# Editing a minibinder against a RimI-like acetylase

A tryptophan on a loop, next to a glutamate, was the most distinctive residue of a site that mixed aromatic and charged side chains. The site belonged to the target, a ribosomal protein S18 acetylase RimI-like enzyme from Pseudomonadota. Every structure and binding effect described here was computed rather than measured.

Target sequence: MQHNSLPGHSSHELEIRRARIEDCVALRALLIDTYRGTWLPQLSVEAAEAFEREDHLGQYVNEAWEQFWIAARDQQVCGMVHWRDDFIEALHVSRTHQGMGIGSRLLELAEQQMAAASVRLFRLETDTFNTQSLAFYRKHGYQEIDRYPDTEWNSDFTTVLMHKQRH

Starting minibinder, 70 residues: RRRLTRKEELEELLAEFTEEELEEILEAYNEKFGANYGTVAEFRRALLFWYRLGFRWPFRWFFRRFREAR

Here is the predicted structure of the unmutated complex.
Amino acid sequence: MQHNSLPGHSSHELEIRRARIEDCVALRALLIDTYRGTWLPQLSVEAAEAFEREDHLGQYVNEAWEQFWIAARDQQVCGMVHWRDDFIEALHVSRTHQGMGIGSRLLELAEQQMAAASVRLFRLETDTFNTQSLAFYRKHGYQEIDRYPDTEWNSDFTTVLMHKQRH
Amino acid sequence: RRRLTRKEELEELLAEFTEEELEEILEAYNEKFGANYGTVAEFRRALLFWYRLGFRWPFRWFFRRFREAR
Repeated sequence: MQHNSLPGHSSHELEIRRARIEDCVALRALLIDTYRGTWLPQLSVEAAEAFEREDHLGQYVNEAWEQFWIAARDQQVCGMVHWRDDFIEALHVSRTHQGMGIGSRLLELAEQQMAAASVRLFRLETDTFNTQSLAFYRKHGYQEIDRYPDTEWNSDFTTVLMHKQRH
Repeated sequence: RRRLTRKEELEELLAEFTEEELEEILEAYNEKFGANYGTVAEFRRALLFWYRLGFRWPFRWFFRRFREAR
């Protein structure tokens, strides 16, 4: 029977729960991991050095962790979602755990919690250069409703506002 | 109302503050984030850069506390 189960709990199953203060180190590491995969390639060396020195992701975790939900597998934090009111502020899955449905599980949780609070229109922003993010949200029923282009830079950093109406 | 660029959005946020208030915010920013911006103009350029890249949520948290302290 030891071959059929782990002691106490199956640590292989995905756990989704509220963040705790002891998760903050892992949350910072998760956000840095996803930042490096998404935004870092868009930065000059000087900008990347300033960003790392100023530790904006660590400060975000320090200020907002009580509002986060996390996904954990094998007791390792592998994803997070943060929403406020009707707006999804952040949704991230570690690069080594992507493609396993974790992002969908976190998004569904956030939508269920917002709906329980009587929110019927879910909103978020992402960027045109982030085609993976755009495809992910479109797959989950989000539609682009506006863009905030910046003609000064003629760049891929156009913000896209997306929404989804709950029926 | 017309949709704003990221630059215009940040400029509207900063316009809520006097130059003296922005100097105080700059000093608090340097202390909190380990930065060394010397002028409000230098600070504005850095914020614009980060805001352009979509790192708005760290700054929304930071500036909200200054709004609430008024």

Each variant was made from the working design, the best so far, and compared with it. All edits were to the binder, and target residues are identified as such.

## 1. Arg52Trp and Phe55Val

Arg52Trp with Phe55Val left predicted affinity about the same, and the pair was not kept. Trp52 in helix 3 lay against target Phe157, while Val55 in helix 4 met target Phe51 and His56. The starting design could not be placed reliably on the target, so there were no earlier contacts to compare.

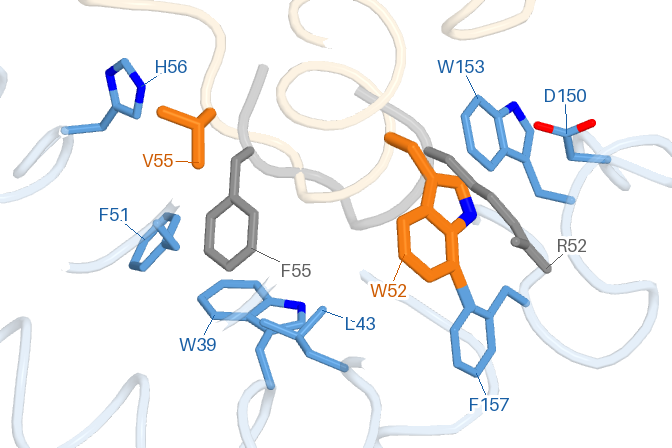
Arg52Trp and Phe55Val, with old side chains in gray, new ones in orange, and target residues including Phe51, His56 and Phe157 in blue. Dashes in these pictures mark polar contacts in a single prediction; the text follows the consensus of the predictions, so the two can differ.

## 2. Arg3Asp and Phe55Arg

With Arg3Asp and Phe55Arg, computed binding went down. One edit reversed a charge in the N-terminal loop, and the other replaced an aromatic ring with a cation. No dependable binding geometry emerged to explain the loss.

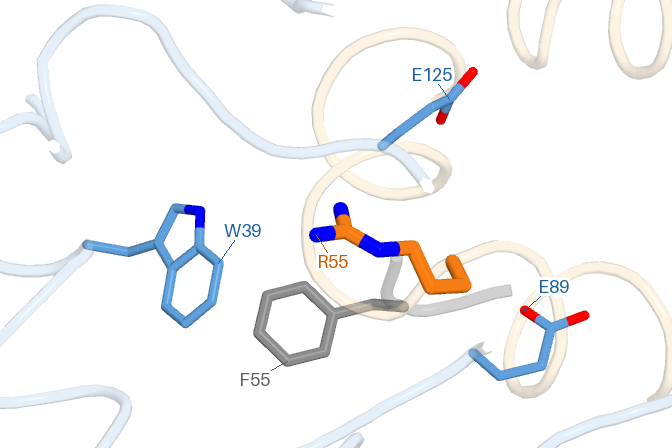
Phe55Arg, with the old binder laid onto the new pose, and target Trp39, Glu89 and Glu125.

## 3. Lys7Gln and Leu53Pro

The pairing of Lys7Gln in helix 1 and Leu53Pro in helix 3 was predicted to be harmful. The binder's position remained uncertain. Proline lacks the amide hydrogen used in helical hydrogen bonds and may have disturbed helix 3, though it was not tested alone.

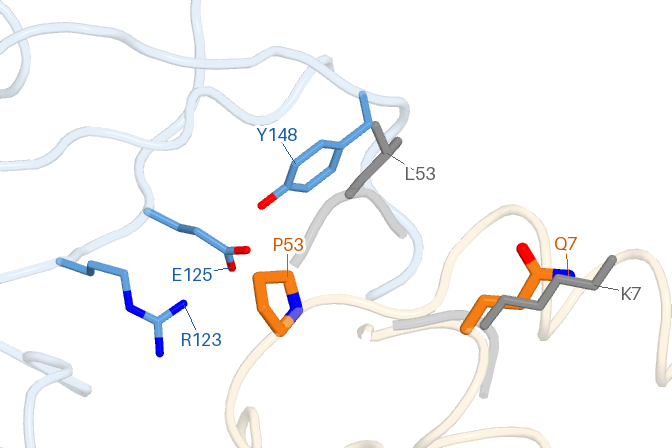
Leu53Pro and Lys7Gln, with the old binder laid onto the new pose, and target Arg123, Glu125 and Tyr148.

## 4. Tyr37Trp, Arg52Glu and Phe55Leu

The variant carrying Tyr37Trp, Arg52Glu and Phe55Leu scored below the working design. It enlarged a loop aromatic, reversed a charge in helix 3 and removed a ring from helix 4. Without a trustworthy complex, the cause stayed unknown.

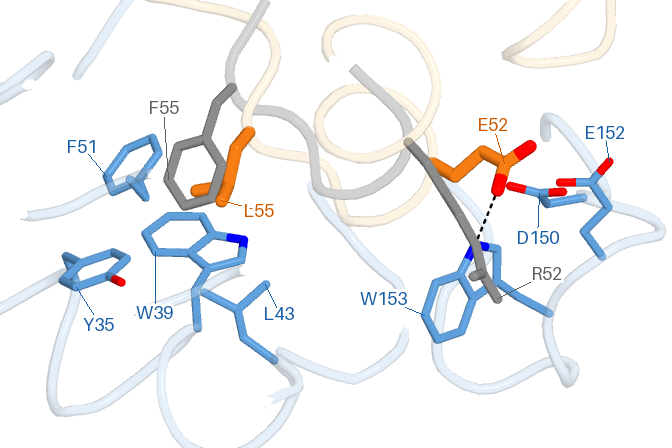
Arg52Glu and Phe55Leu, with target residues including Tyr35, Phe51 and Asp150.

## 5. Arg3Asn and Leu53Lys

Together, Arg3Asn and Leu53Lys were predicted to be harmless but brought no gain, and they were set aside. Neither design had a settled position on the target, so the tie said little about what a formed interface would tolerate.

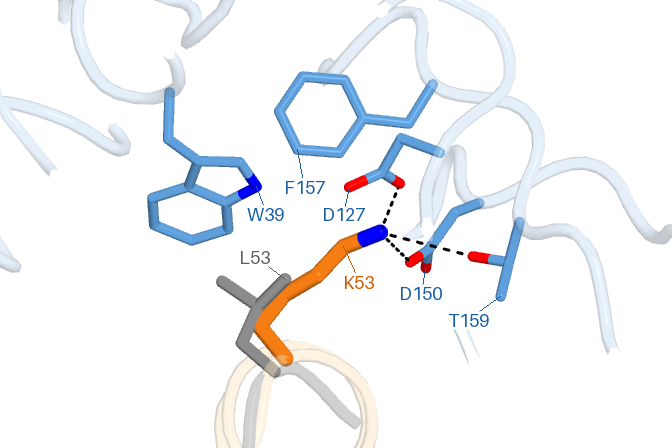
Leu53Lys, with the old binder laid onto the new pose, and target residues including Trp39, Asp150 and Phe157.

## 6. Leu4Lys and Arg56Phe

Computed binding hardly moved with Leu4Lys and Arg56Phe. Neither Lys4 in the N-terminal loop nor Phe56 in helix 4 touched the target consistently. The starting sequence remained the working design.

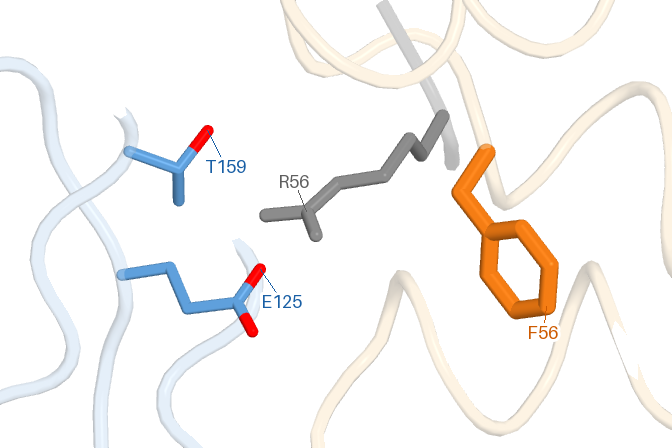
Arg56Phe, with target Glu125 and Thr159.

## 7. Pro58Val and Trp61Lys

Predicted affinity rose with Pro58Val and Trp61Lys, and this variant became the working design. Helix 4, previously without a reliable placement, now lay against a target helix. Val58 rested on target Gln59 and Tyr60, and Lys61 formed a salt bridge with target Glu63. Removing proline may have steadied the binder's helix while lysine supplied a complementary charge, but their contributions could not be separated.

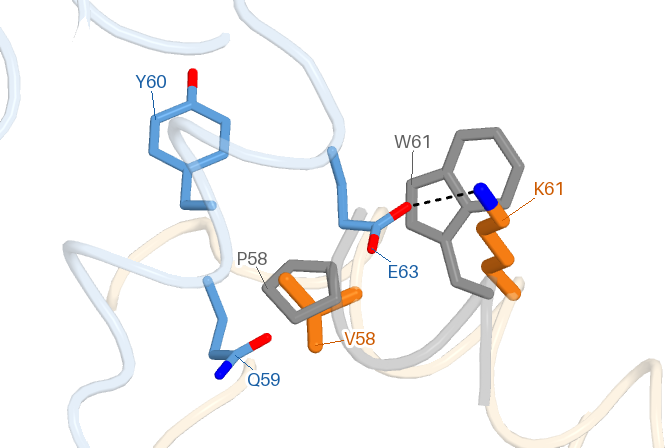
Trp61Lys and Pro58Val, with the old binder laid onto the new pose, and target Gln59, Tyr60 and Glu63.

## 8. Arg3Asn, Tyr37Arg and Trp57Ala

Arg3Asn, Tyr37Arg and Trp57Ala sent computed binding sharply up, and all were carried forward. Arg3 had leaned on target Phe87 and Arg123, bringing two positive charges together. Neutral Asn3 instead hydrogen-bonded to the backbone of target Arg84 and, through its own backbone, to target Arg123. Arg37 replaced the tyrosine's hydrogen bond and packing against target Glu54 with a salt bridge. Trp57 had lain against target Tyr60 and Arg84, whereas Ala57 only grazed the tyrosine.

Elsewhere, Arg6 gained a salt bridge to target Glu89 and Tyr29 met target His56, although Trp50 lost a hydrogen bond to target Glu54. Better charge matching and less bulk plausibly let the binder seat differently, with no single edit earning the credit.

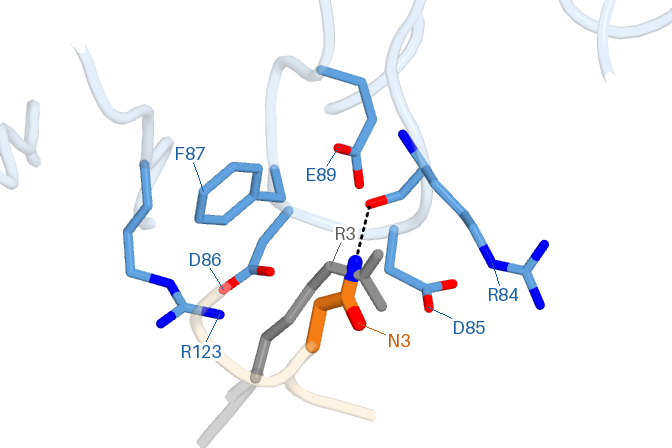
Arg3Asn, with target residues including Arg84, Phe87 and Arg123.

## 9. Phe33Asn, Arg52Tyr and Val58Met

Predicted affinity fell steeply with Phe33Asn, Arg52Tyr and Val58Met, and the binder could no longer be placed with confidence. Phe33 in helix 2 had covered target Glu54 and His56. Arg52 had made a salt bridge to target Asp150 and a hydrogen bond to target Thr159, while Val58 had met target Gln59 and Tyr60. Disturbing these separate patches at once probably removed too much support.

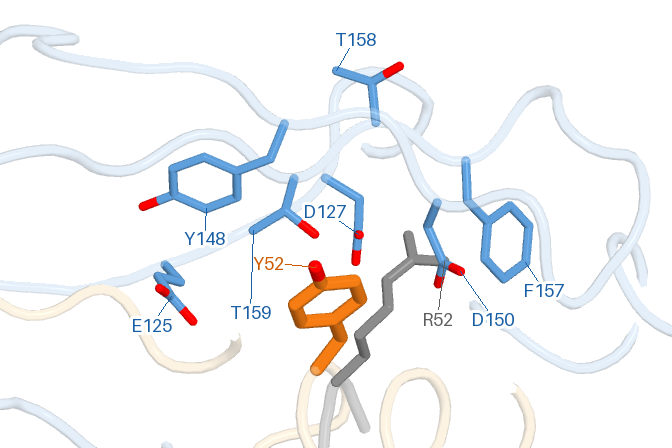
Arg52Tyr, with target residues including Asp150, Phe157 and Thr159.

## 10. Phe33Ala and Phe49Arg

The combination of Phe33Ala and Phe49Arg was computed to be strongly unfavorable, leaving no reliable complex. Phe49 in helix 3 had nestled among target Trp39, Leu43 and Trp153, the loop tryptophan. A charged arginine was probably a poor match for that nonpolar cluster, but the loss of the Phe33 ring could also have been responsible.

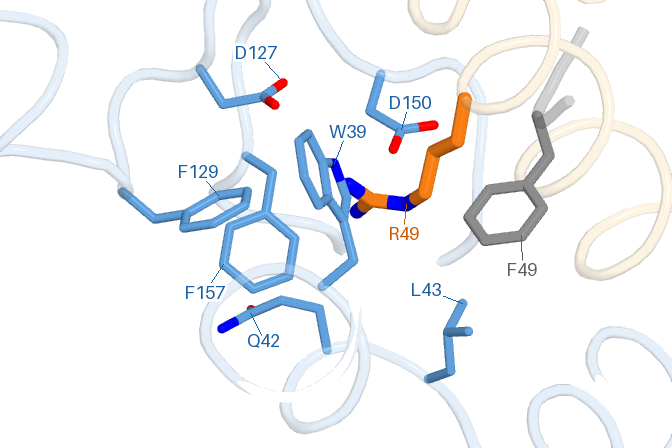
Phe49Arg, with target residues including Trp39, Leu43 and Phe157.

## 11. Gly34Leu and Arg52Thr

With Gly34Leu and Arg52Thr, the variant scored far below the working design. Leu34 preserved its loop's backbone hydrogen bond to target Arg53. Thr52, short and neutral, gave up the salt bridge to target Asp150 and the hydrogen bond to target Thr159, merely brushing that threonine and target Trp39. This made position 52 the likelier cause, although replacing a flexible glycine might also have strained the loop.

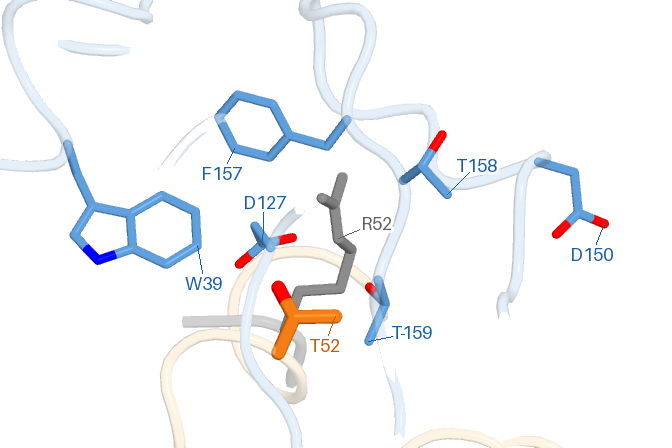
Arg52Thr, with target residues including Trp39, Asp150 and Thr159.

## 12. Phe33Ile and Arg52Leu

Phe33Ile with Arg52Leu was predicted to be very harmful, and the binding geometry became uncertain. Isoleucine kept position 33 hydrophobic but offered no flat ring, and leucine could not pair with the charge of target Asp150. Either loss could have mattered.

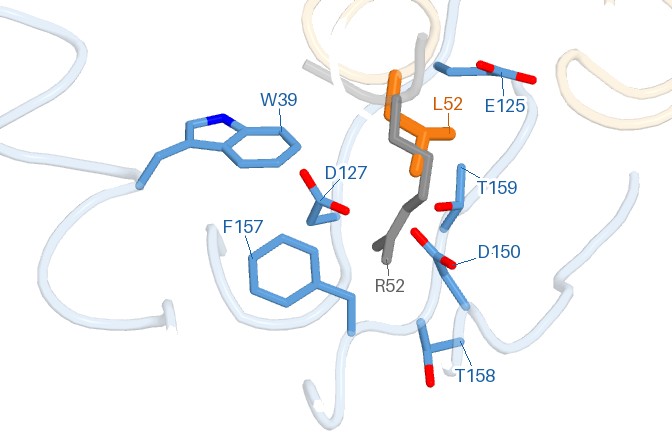
Arg52Leu, with target residues including Asp150, Phe157 and Thr159.

## 13. Phe59Tyr and Arg60Val

Computed binding went far down with Phe59Tyr and Arg60Val, both in helix 4. Tyr59 kept the ring's contact with target His56 and added a hydrogen bond to it. Arg60 had sat against the like-charged target Arg84, whereas Val60 made no lasting contact.

These local changes did not explain the loss. Farther away, Tyr29 lost contact with target His56 and Leu53 lost its backbone hydrogen bond to target Tyr35, suggesting a costly rearrangement.

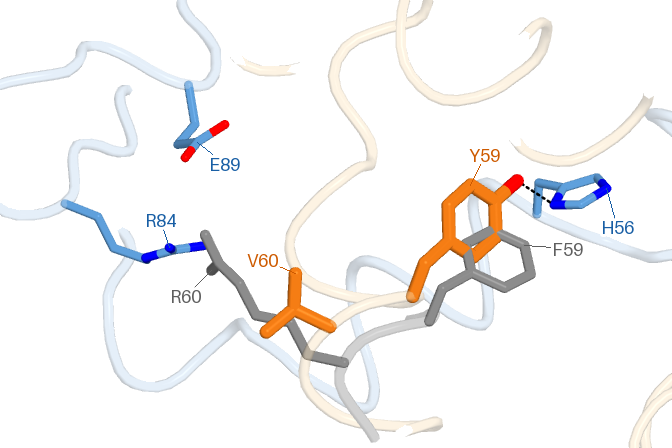
Phe59Tyr and Arg60Val, with target His56, Arg84 and Glu89.

## 14. Lys7Arg and Arg60Val

Lys7Arg with Arg60Val was predicted to be helpful, and both entered the working design. Position 7 had no consistent target contact before or after. Val60 again removed a positive charge beside target Arg84, plausibly easing repulsion. Backbone hydrogen bonds formed from Leu4 to target Arg123 and from Arg6 to target Glu125, replacing the Asn3 backbone bond and an Arg6 salt bridge to those same partners.

Because variant 13 shared Arg60Val, Phe59Tyr became the likelier source of that earlier drop, though the two variants also differed at position 7.

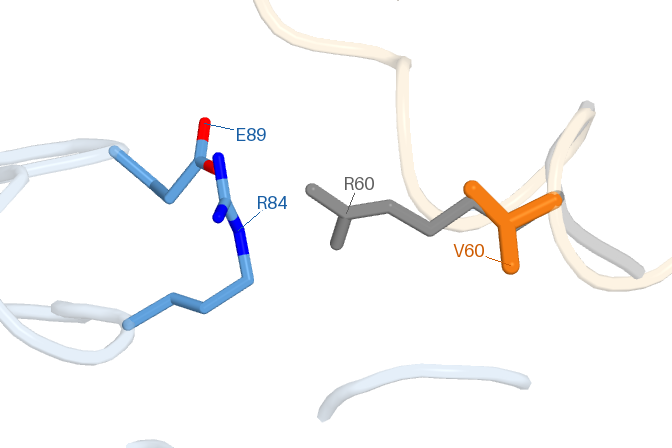
Arg60Val, with target Arg84 and Glu89.

## 15. Leu4Pro, Ala46Leu and Leu48Phe

Leu4Pro, Ala46Leu and Leu48Phe brought a large fall in predicted affinity. Pro4 lost the backbone hydrogen bond to target Arg123. In helix 3, Ala46 had fitted against target Trp153 and Leu48 had skimmed target Glu152, but neither larger replacement held a contact. Proline may have constrained the loop, and the added bulk may have fitted poorly beside the target's tryptophan.

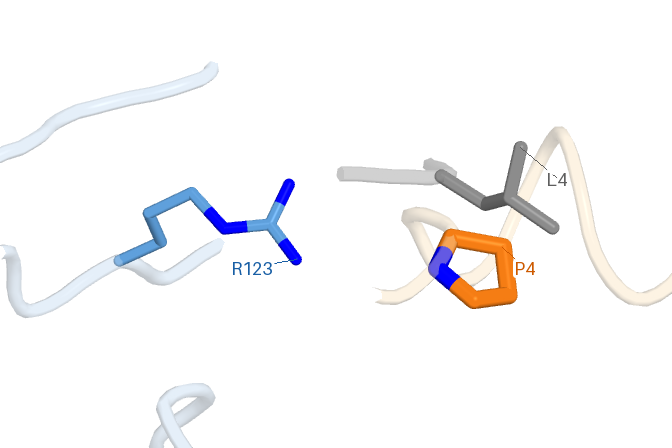
Leu4Pro, with target Arg123.

## 16. Phe33Tyr, Ala57Trp and Val58Ala

Taken together, Phe33Tyr, Ala57Trp and Val58Ala were computed to be highly unfavorable. Position 33 moved from target Glu54 and His56 to target Gln59, and position 58 traded target Tyr60 for Glu63. Trp57 reached target Ala64, Gln67, His82 and Arg84, where alanine had made only glancing contacts. Meanwhile, Tyr29 left target His56 and Gly34 lost its hydrogen bond to target Arg53. The extra packing, and new salt bridges elsewhere, apparently did not make up for loosening helix 2 and the loop after it.

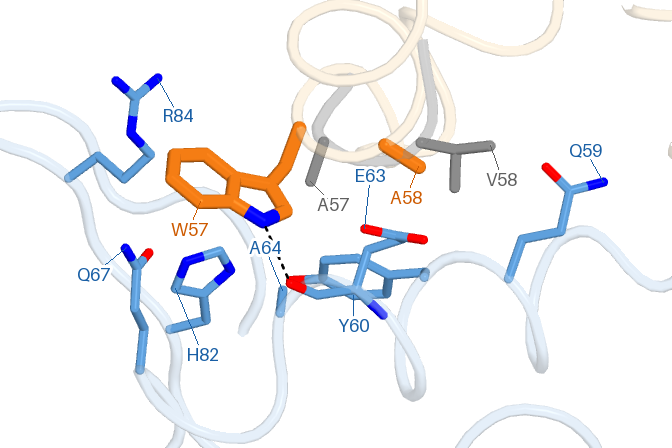
Ala57Trp and Val58Ala, with target residues including Gln59, Tyr60, His82 and Arg84.

## The final design

Variant 14 was the best overall, scoring far above the start with a confidently predicted interface. It carried Arg3Asn, Lys7Arg, Tyr37Arg, Trp57Ala, Pro58Val, Arg60Val and Trp61Lys.

Final sequence: RRNLTRREELEELLAEFTEEELEEILEAYNEKFGANRGTVAEFRRALLFWYRLGFRAVFVKFFRRFREAR

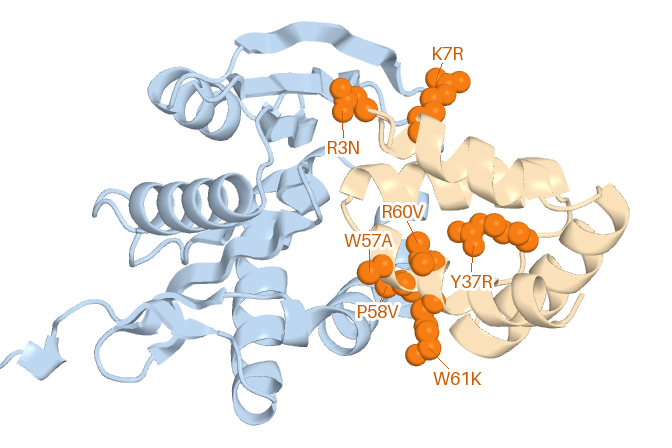
The whole final complex, with the target in pale blue, the binder in pale orange, and side chains that differ from the start as orange spheres.

## What this target wanted from a binder

The predictions favored a hydrophobic, largely aromatic core. Phe49 met target Leu43 and Trp153, while Trp50, Leu53 and Phe55 gathered around target Phe51. Tyr29, Phe33 and Phe59 bordered target His56, and Val58 rested on target Tyr60.

Around that core, they favored complementary charges: Arg6 for target Glu89, Arg37 for target Glu54, Arg52 for target Asp150, Lys61 for target Glu63, and Glu9 for target Arg84. The better designs also had neutral residues at positions 3 and 60, small ones at 46 and 57, and an N-terminal backbone able to hydrogen-bond to the target.

Since edits always came in groups, preferences at single positions remained inferences. Once the interface had formed, the predictions argued against replacing Phe33, Phe49 or Arg52, adding a hydroxyl at position 59, putting proline at position 4, or crowding positive charge near target Arg84 and Arg123.